Recognition of the RelE toxin by an antibody Fv

A surface that mixes charged and greasy side chains poses two problems at once. A binder must replace the water it strips from the charges, and it must fit the nonpolar patches between them. The site considered here, on the mRNA-degrading endonuclease RelE of the Haloferula RelBE toxin-antitoxin system, was such a surface. All structures and binding effects described were computed, and however plausible, none was measured.

The target sequence was: MIFHETDVFTARIVELIDDESYSALQAVLVADPEAGDLIPRSKGLRKIRWMGSGRGKRGGIRVIYYLVHHEEIFMIYAYPKNREADLNQRHLQILRDLVEQHLNQ

The starting antibody Fv was: VH: EVQLVQSGAEVKKPGASVKVSCKASGYTFTSFGIYWVRQAPGQGLEWIGEIWPDNGETNFNEKFKSRATLTVDTSTSTAYLELSSLRSEDTAVYYCARISIENYWGQGTLVTVSS VL: DIQMTQSPSSLSASVGDRVTITCKASQNVDAWLAWFQQKPGKAPKGLIYSASSLYSGVPSRFSGSGSGTDFTLTISSLQPEDFATYYCQQLYSDTITFGQGTKVEIK

Predicted structure:
């Protein structure tokens, strides 16, 4: 299993959870790459909820990723579970554009 | 290669309507949303709303919701903004833009509302 | 609606100077903050998306930082072509809002 990270994911994940928690998340995705739910109308983005703690002491986080075959995962975005609305169509478009940019490399 | 080409300048009287077109080329029109922004002379940018060509869904700035209509014609790859009940404060350059991490904007359409 | 407040409203700087523009959101916008450049008579051009990522083709002298409510656009070494007005934009909420703009003049 190969993990790729967007620049925005890398910046966000270190704010949200520690390295041990992130390694545990990766291990879950290695064991079951489809553990996250498909997001409707996102052209294949998946969302997984994660209950790690990090420096911000935030409760849960949500991680957006894209599975390319069963061998590669693009870690795209991470955000804290909070009172703001979930991702809207515009957010999903931008995140999908990031995947397309990487796939066209 | 990707282009958004807007219709020409319009002069309207208060109370009239205007319909601005935004013709897209060089990409799959139904794969990206289009949003509309306006800029009054000497002023900043103001978002009007957005439309998703694949299913026609829209989202609007509440300020414009009662007067603005966003539509698409997928057969001609064209988005439309219609603004009704025009007032002098609607004088602005109107822009369309593709919702993406790449920079694609129309050239702008000046709409002048004067009595 | 989420208000976006830019500082300063205008500035003058010399070629080669480091320029910093700030943007403050009235509510948390996570990383959903973009920066745009607009030259007179032209459509806006995106510089930064997701607070810190460069749009394709944007020179590396432009950088963005911040998250939540406080954001910064930096031009590390101002060039003559950077004379323009700069806007921040939040796209966190359903209603997109822009900052009022910062005019950069080159002397």
């Amino acid at each position: 299993m190969i993990f790729h990270e967007t620049d925005v994911f890398t910046a966000r994940i270190v704010e949200l959870i520690d390295d041990e928690s992130y390694s545990a998340l990766q291990a879950v995705l290695v064991a079951d790459p489809e553990a996250g739910d498909l997001i409707p109308r996102s052209k294949g983005l998946r969302k997984i909820r994660w209950m790690g703690s990090g420096r911000g002491k935030r409760g849960g986080i949500r991680v957006i990723y894209y599975l390319v075959h069963h061998e590669e995962i693009f870690m795209i975005y991470a955000y804290p579970k909070n009172r703001e609305a979930d991702l809207n169509q515009r957010h999903l478009q931008i995140l999908r554009d990031l995947v397309e940019q990487h796939l066209n490399q | 290669e990707v282009q958004l080409v807007q219709s020409g300048a319009e002069v309207k009287k208060p109370g009239a309507s205007v319909k601005v077109s935004c013709k897209a080329s060089g990409y799959t029109f139904t794969s990206f949303g289009i949003y509309w922004v306006r800029q009054a002379p000497g002023q900043g940018l103001e978002w009007i709303g957005e439309i998703w060509p694949d299913n026609g869904e829209t989202n609007f700035n509440e300020k414009f919701k009662s007067r603005a209509t966003l539509t698409v014609d997928t057969s001609t790859s064209t988005a439309y903004l219609e603004l009704s009940s025009l007032r002098s404060e609607d004088t602005a350059v109107y822009y369309c833009a593709r919702i993406s991490i790449e920079n694609y904007w129309g050239q702008g359409t000046l709409v002048t509302v004067s009595s | 609606d989420i208000q976006m407040t830019q500082s300063p409203s205008s500035l003058s700087a010399s070629v080669g100077d480091r320029v910093t523009i700030t943007c403050k959101a009235s509510q948390n916008v996570d990383a959903w903050l973009a920066w745009f450049q607009q030259k007179p008579g032209k459509a806006p051009k995106g510089l930064i998306y997701s607070a810190s990522s460069l749009y394709s083709g944007v020179p590396s002298r432009f950088s963005g930082s911040g998250s939540g409510t406080d954001f910064t656009l930096t031009i590390s070494s101002l060039q003559p072509e950077d004379f323009a007005t700069y806007y921040c934009q939040q796209l966190y909420s359903d209603t997109i809002t822009f900052g009022q703009g910062t005019k950069v003049e080159i002397k």

Residues were numbered sequentially along each chain, not by an antibody convention. In the starting model, target Arg90 formed a salt bridge with heavy-chain Glu50, lay against heavy-chain Trp52 and light-chain Ile96, and hydrogen-bonded to the backbone of CDR-L3. Light-chain Trp32 covered target Tyr77, His91, Ile94 and Leu95. Each variant was made from and compared with the best design so far, called the reference.

Heavy-chain Glu57Leu replaced a CDR-H2 acid that formed a salt bridge with target Arg41. The variant was predicted to be on par with the reference and was not kept. Leucine found no lasting contact. The bridge appeared dispensable, perhaps because heavy-chain Asp54 also paired with that arginine.

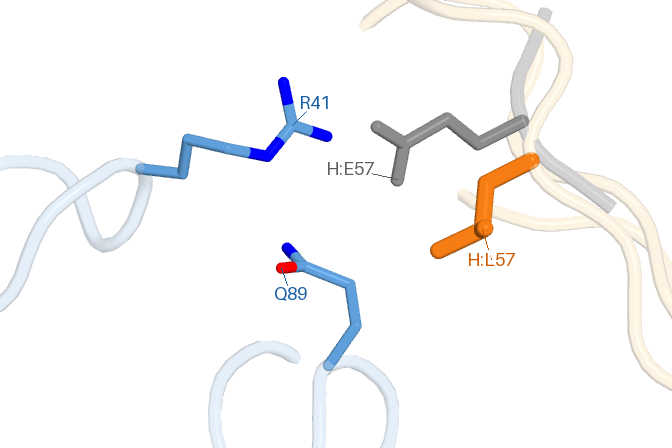
Heavy-chain Glu57Leu is shown with the old side chain in gray, the new one in orange, and target Arg41 and Gln89 in blue. These views use one predicted model apiece and draw its polar contacts as dashes; the text follows the consensus of the predictions, so the two can differ.

Heavy-chain Glu50Asp shortened the CDR-H2 partner of target Arg90, while heavy-chain Ser100Leu enlarged a CDR-H3 residue that grazed target Asp97. When it came to this pair, predicted binding became far worse. The shorter acid kept its salt bridge, and leucine only brushed target Ile94 and Asp97. However, heavy-chain Ile101 lost its backbone hydrogen bond to target Asp97 and its contact with Gln101, and heavy-chain Phe32 left target Gln93. Either replacement might have shifted the fit, and both were discarded.

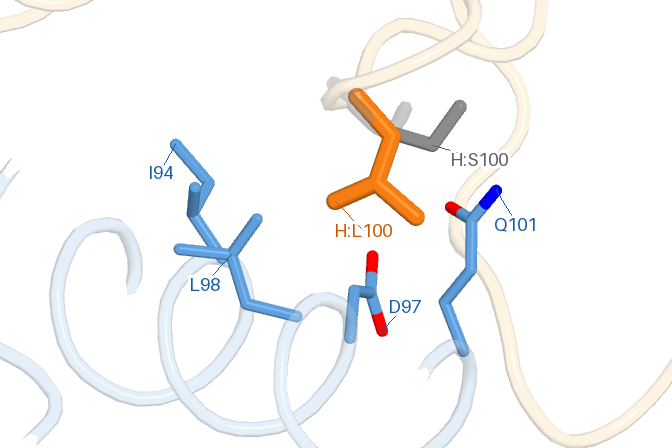
Heavy-chain Ser100Leu is shown near target Ile94, Asp97, Leu98 and Gln101, with the old binder laid onto the new pose.

Heavy-chain Phe32Met changed the CDR-H1 ring resting on target Gln93, and heavy-chain Asn55Gly removed a CDR-H2 amide at the fringe of target Arg41. The pair was worth a look because it did not move predicted binding. Methionine still lay against the glutamine, while glycine made no steady contact. Neither ring nor amide seemed essential, and the reference stood.

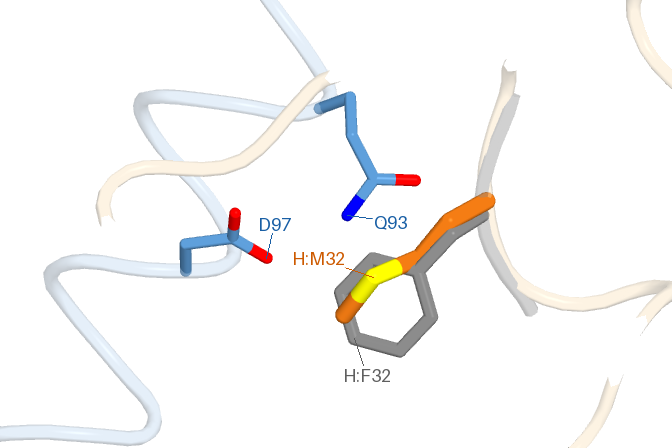
Heavy-chain Phe32Met is shown with target Gln93 and Asp97.

Heavy-chain Ser31Asp, at a CDR-H1 position skimming target Lys43 and Gln93, came with heavy-chain Glu57Ser, which removed a partner of target Arg41. Judged against the reference, the variant conferred no change in computed binding and was set aside. Aspartate formed a salt bridge with the lysine, while the new serine scarcely reached the arginine. The two changes may have cancelled, or both bridges may have been worth little, as is common for ion pairs near solvent.

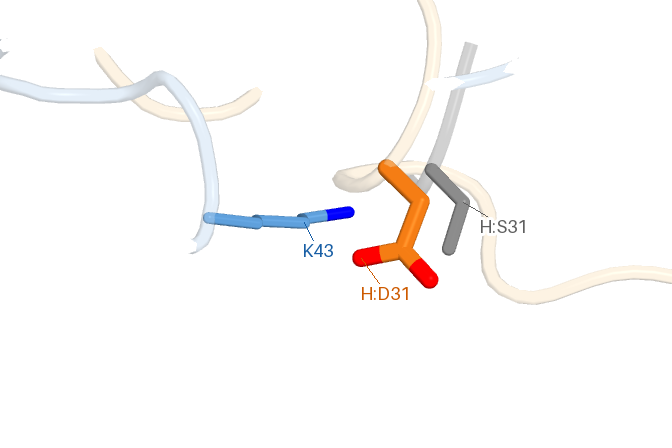
Heavy-chain Ser31Asp is shown with target Lys43.

Light-chain Asp30Tyr replaced the CDR-L1 acid paired with target Arg12, and light-chain Asp94Trp replaced a CDR-L3 acid whose backbone bonded to target Arg90. This binder was predicted to be looser than the reference and was dropped. Tyrosine lay against target Arg12 without a salt bridge. Tryptophan kept the backbone bond and touched target Asn88, but light-chain Ser50 lost contact with target Val8. Aromatic packing probably did not repay the loss of two acids near arginines, although the cost could not be assigned to either position.

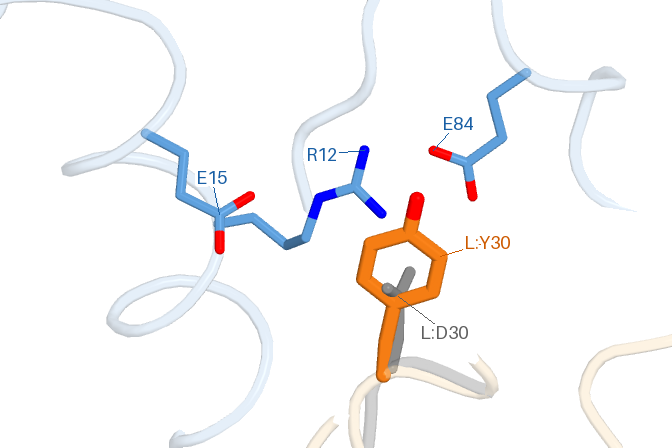
Light-chain Asp30Tyr is shown near target Arg12, Glu15 and Glu84, with the old binder laid onto the new pose.

Heavy-chain Ser31Tyr enlarged the serine near target Lys43 and Gln93, while light-chain Tyr92Leu altered a CDR-L3 residue bonded through its backbone to target His91. With these replacements, modelled binding stayed where it was, and neither was kept. The new tyrosine rested on the lysine, and leucine preserved the hydrogen bond, as might be expected of a main-chain interaction.

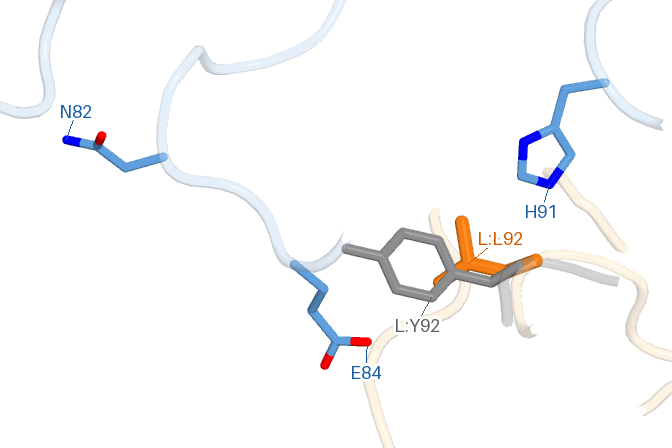
Light-chain Tyr92Leu is shown with target Asn82, Glu84 and His91.

Light-chain Ile96Pro changed a CDR-L3 side chain lying against target Arg90. It was notable for leaving predicted binding unmoved, and the reference was retained. Proline maintained the contact, and heavy-chain Ser31 gained a hydrogen bond to target Lys43. A compact nonpolar residue apparently sufficed beside the arginine.

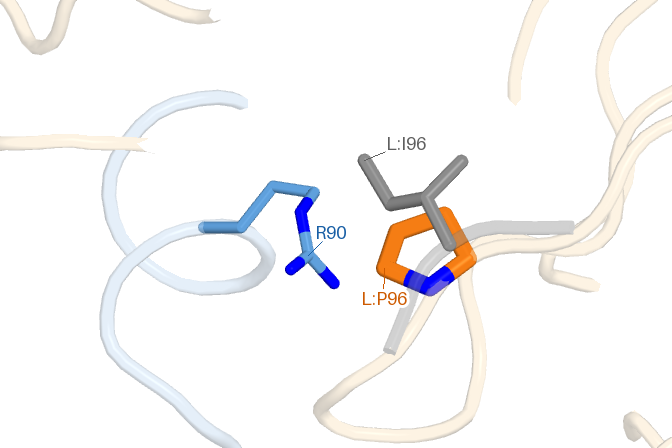
Light-chain Ile96Pro is shown with target Arg90.

Light-chain Tyr49His changed a framework residue resting on target Leu98, and light-chain Tyr92Phe removed the hydroxyl from the residue whose backbone held target His91. Judged against the reference, the pair conferred improved predicted binding, and it became the new reference. Histidine only grazed the leucine, while phenylalanine kept the backbone bond. These contacts did not explain the gain, and neither replacement was tested alone.

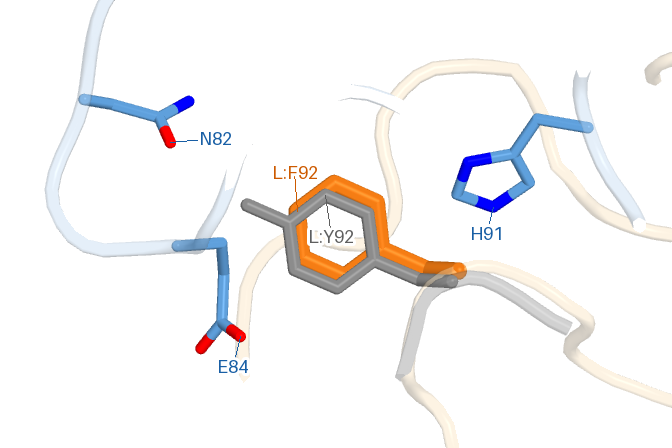
Light-chain Tyr92Phe is shown with target Asn82, Glu84 and His91.

Heavy-chain Ser100Leu, at the edge of target Asp97, was next combined with light-chain Ser93Asp, at a CDR-L3 position whose backbone bonded to target Arg90. The binder was computed to be looser than the reference and was not kept. The new aspartate made backbone bonds to target Asn88 and Arg90, light-chain His49 settled against target Leu98, and the new leucine brushed target Gln93, Ile94 and Asp97. Heavy-chain Ile101 again lost its backbone bond to target Asp97. Both variants containing this leucine shared that loss, which suggested that its bulk displaced CDR-H3.

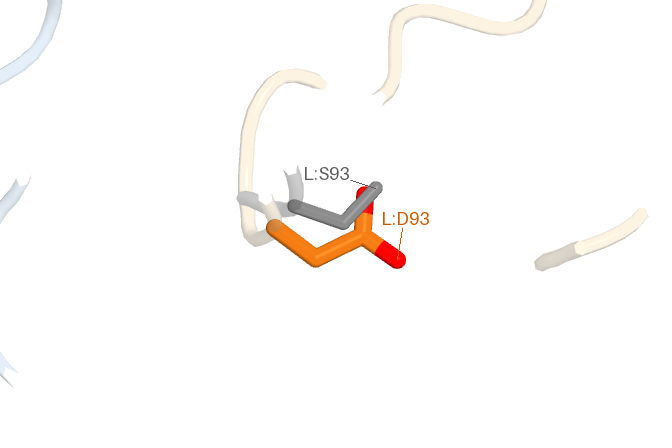
Light-chain Ser93Asp is shown, with no target residue close enough to be drawn.

Heavy-chain Asn55His changed the amide just touching target Arg41, and light-chain Ser93Thr added a methyl group to a backbone partner of target Arg90. As for this pair, predicted binding stayed level, and the reference was unchanged. Threonine kept the backbone bond. Histidine lay against target Arg41 and hydrogen-bonded to it, but heavy-chain Glu57 lost its salt bridge there, so the arginine may simply have exchanged partners.

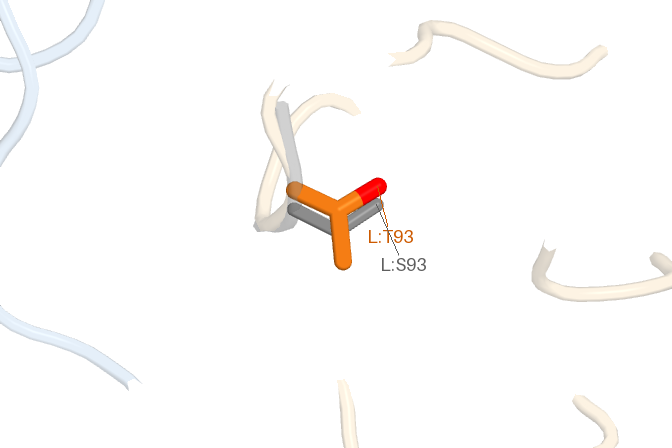
Light-chain Ser93Thr is shown, with no target residue within drawing distance.

Light-chain Ile96Trp put a large ring in place of the isoleucine flanking target Arg90. The replacement merited attention because it impaired predicted binding, and it was discarded. Tryptophan still touched the arginine, but target Asp97 now hydrogen-bonded to heavy-chain Ser100 instead of the backbone of heavy-chain Ile101. Since proline had been tolerated, size was the likely difficulty, with the indole perhaps crowding the neighbouring heavy-chain loop.

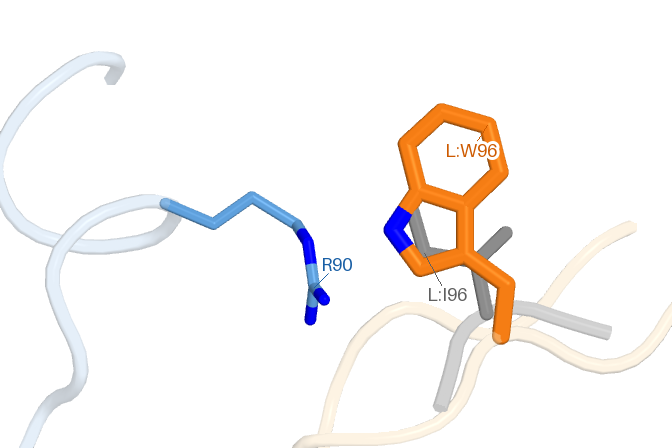
Light-chain Ile96Trp is shown with target Arg90.

Light-chain Asp30Glu lengthened the acid paired with target Arg12 by one methylene group. Compared with the reference, it conferred improved binding in the model and was carried forward. Glutamate lay against both Arg12 and Arg83 of the target, formed salt bridges with each, and hydrogen-bonded to target Tyr77. The extra reach probably allowed one carboxylate to serve a cluster of donors that aspartate had only partly engaged.

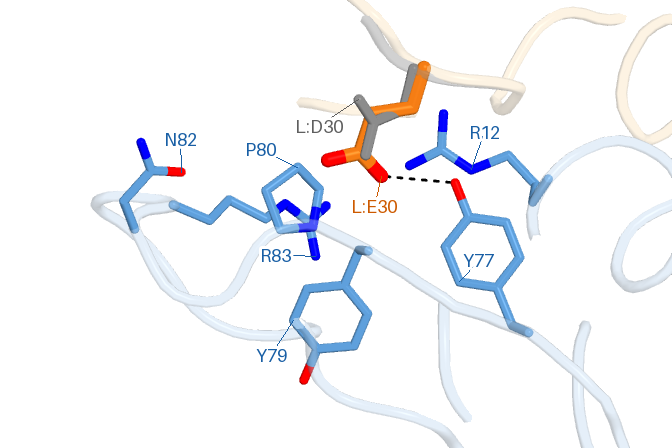
Light-chain Asp30Glu is shown with target residues including Arg12, Tyr77 and Arg83.

Heavy-chain Ile101Tyr altered the CDR-H3 residue spanning target Asp97, Leu98 and Gln101. It came with light-chain Leu91Arg, at a CDR-L3 position that touched target Arg90 and made backbone bonds to Arg90 and His91. The binder was predicted to be looser than the reference and was dropped. Tyrosine kept the packing and hydrogen-bonded to target Gln101, but lost the backbone bond to Asp97. The new arginine kept its backbone bonds while its side chain moved to target Ile94. The lost bond, a positive charge near target Arg90, or both could have been responsible.

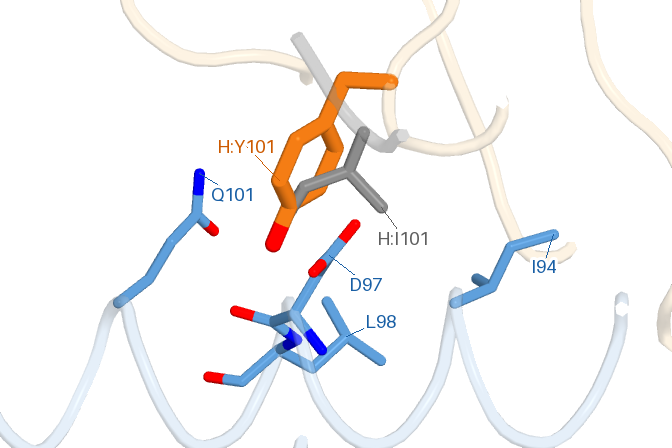
Heavy-chain Ile101Tyr is shown with target Ile94, Asp97, Leu98 and Gln101.

Light-chain Leu91Met gave the same neighbour of target Arg90 and His91 an unbranched side chain. In this case, computed binding stayed where it was, and leucine was retained. Methionine preserved the existing contacts and also reached target Ile94. Its greater flexibility may have offset the added packing.

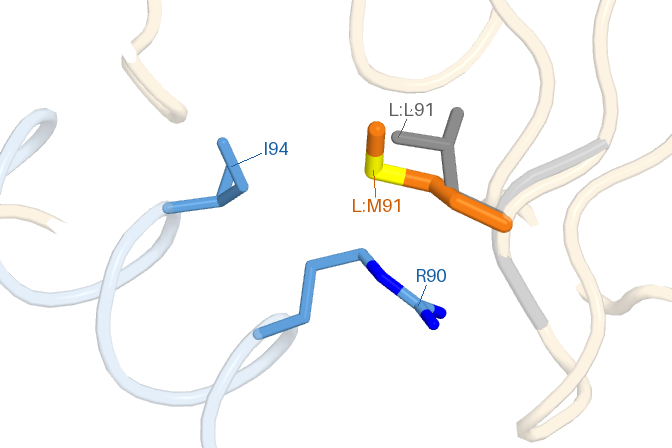
Light-chain Leu91Met is shown with target Arg90 and Ile94.

Heavy-chain Ile101Val trimmed the side chain lying across target Asp97, Leu98 and Gln101. It was of interest because it did not shift predicted binding, and it was not adopted. Valine touched target Ile94 in place of Leu98 and kept the other contacts, including the backbone bond to Asp97. That bond seemed to matter more than the exact nonpolar partner.

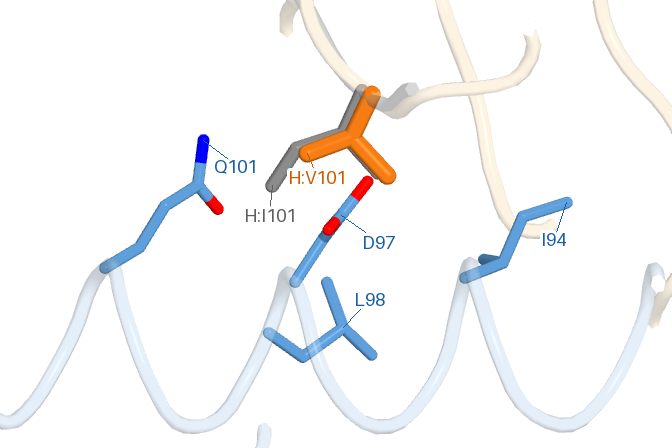
Heavy-chain Ile101Val is shown with target Ile94, Asp97, Leu98 and Gln101.

The best design overall carried light-chain Asp30Glu, Tyr49His and Tyr92Phe. It was predicted to bind far better than the starting Fv, and its interface was modelled with confidence.

Its sequence was: VH: EVQLVQSGAEVKKPGASVKVSCKASGYTFTSFGIYWVRQAPGQGLEWIGEIWPDNGETNFNEKFKSRATLTVDTSTSTAYLELSSLRSEDTAVYYCARISIENYWGQGTLVTVSS VL: DIQMTQSPSSLSASVGDRVTITCKASQNVEAWLAWFQQKPGKAPKGLIHSASSLYSGVPSRFSGSGSGTDFTLTISSLQPEDFATYYCQQLFSDTITFGQGTKVEIK

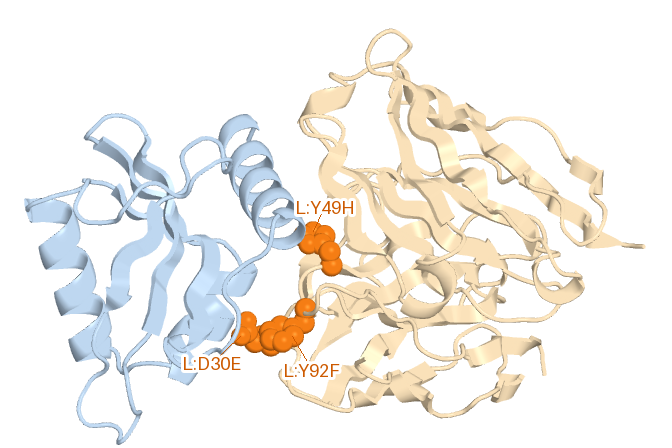
The final complex is shown with the target in pale blue, the binder in pale orange, and side chains that differ from the start as orange spheres.

The predictions favored a binder that enclosed target Arg90 with heavy-chain Glu50 and Trp52 and the CDR-L3 backbone, and that laid light-chain Trp32 over the patch around target Ile94, although neither tryptophan was varied. At light-chain position 30 they favored an acid long enough to reach target Arg12, Arg83 and Tyr77. Light-chain His49 and Phe92 were favored as a pair, for unclear reasons. Nonpolar side chains of modest size suited light-chain positions 91 and 96 and heavy-chain position 101, whereas rearranging contacts with target Arg41 and Lys43 made little difference. The predictions argued against exchanging both light-chain acids at positions 30 and 94 for aromatic rings, and possibly against a positive charge at light-chain position 91. Most consistently, they argued against bulk at heavy-chain positions 100 and 101 or light-chain position 96, since every variant that lost the CDR-H3 backbone bond to target Asp97 was predicted to bind less well.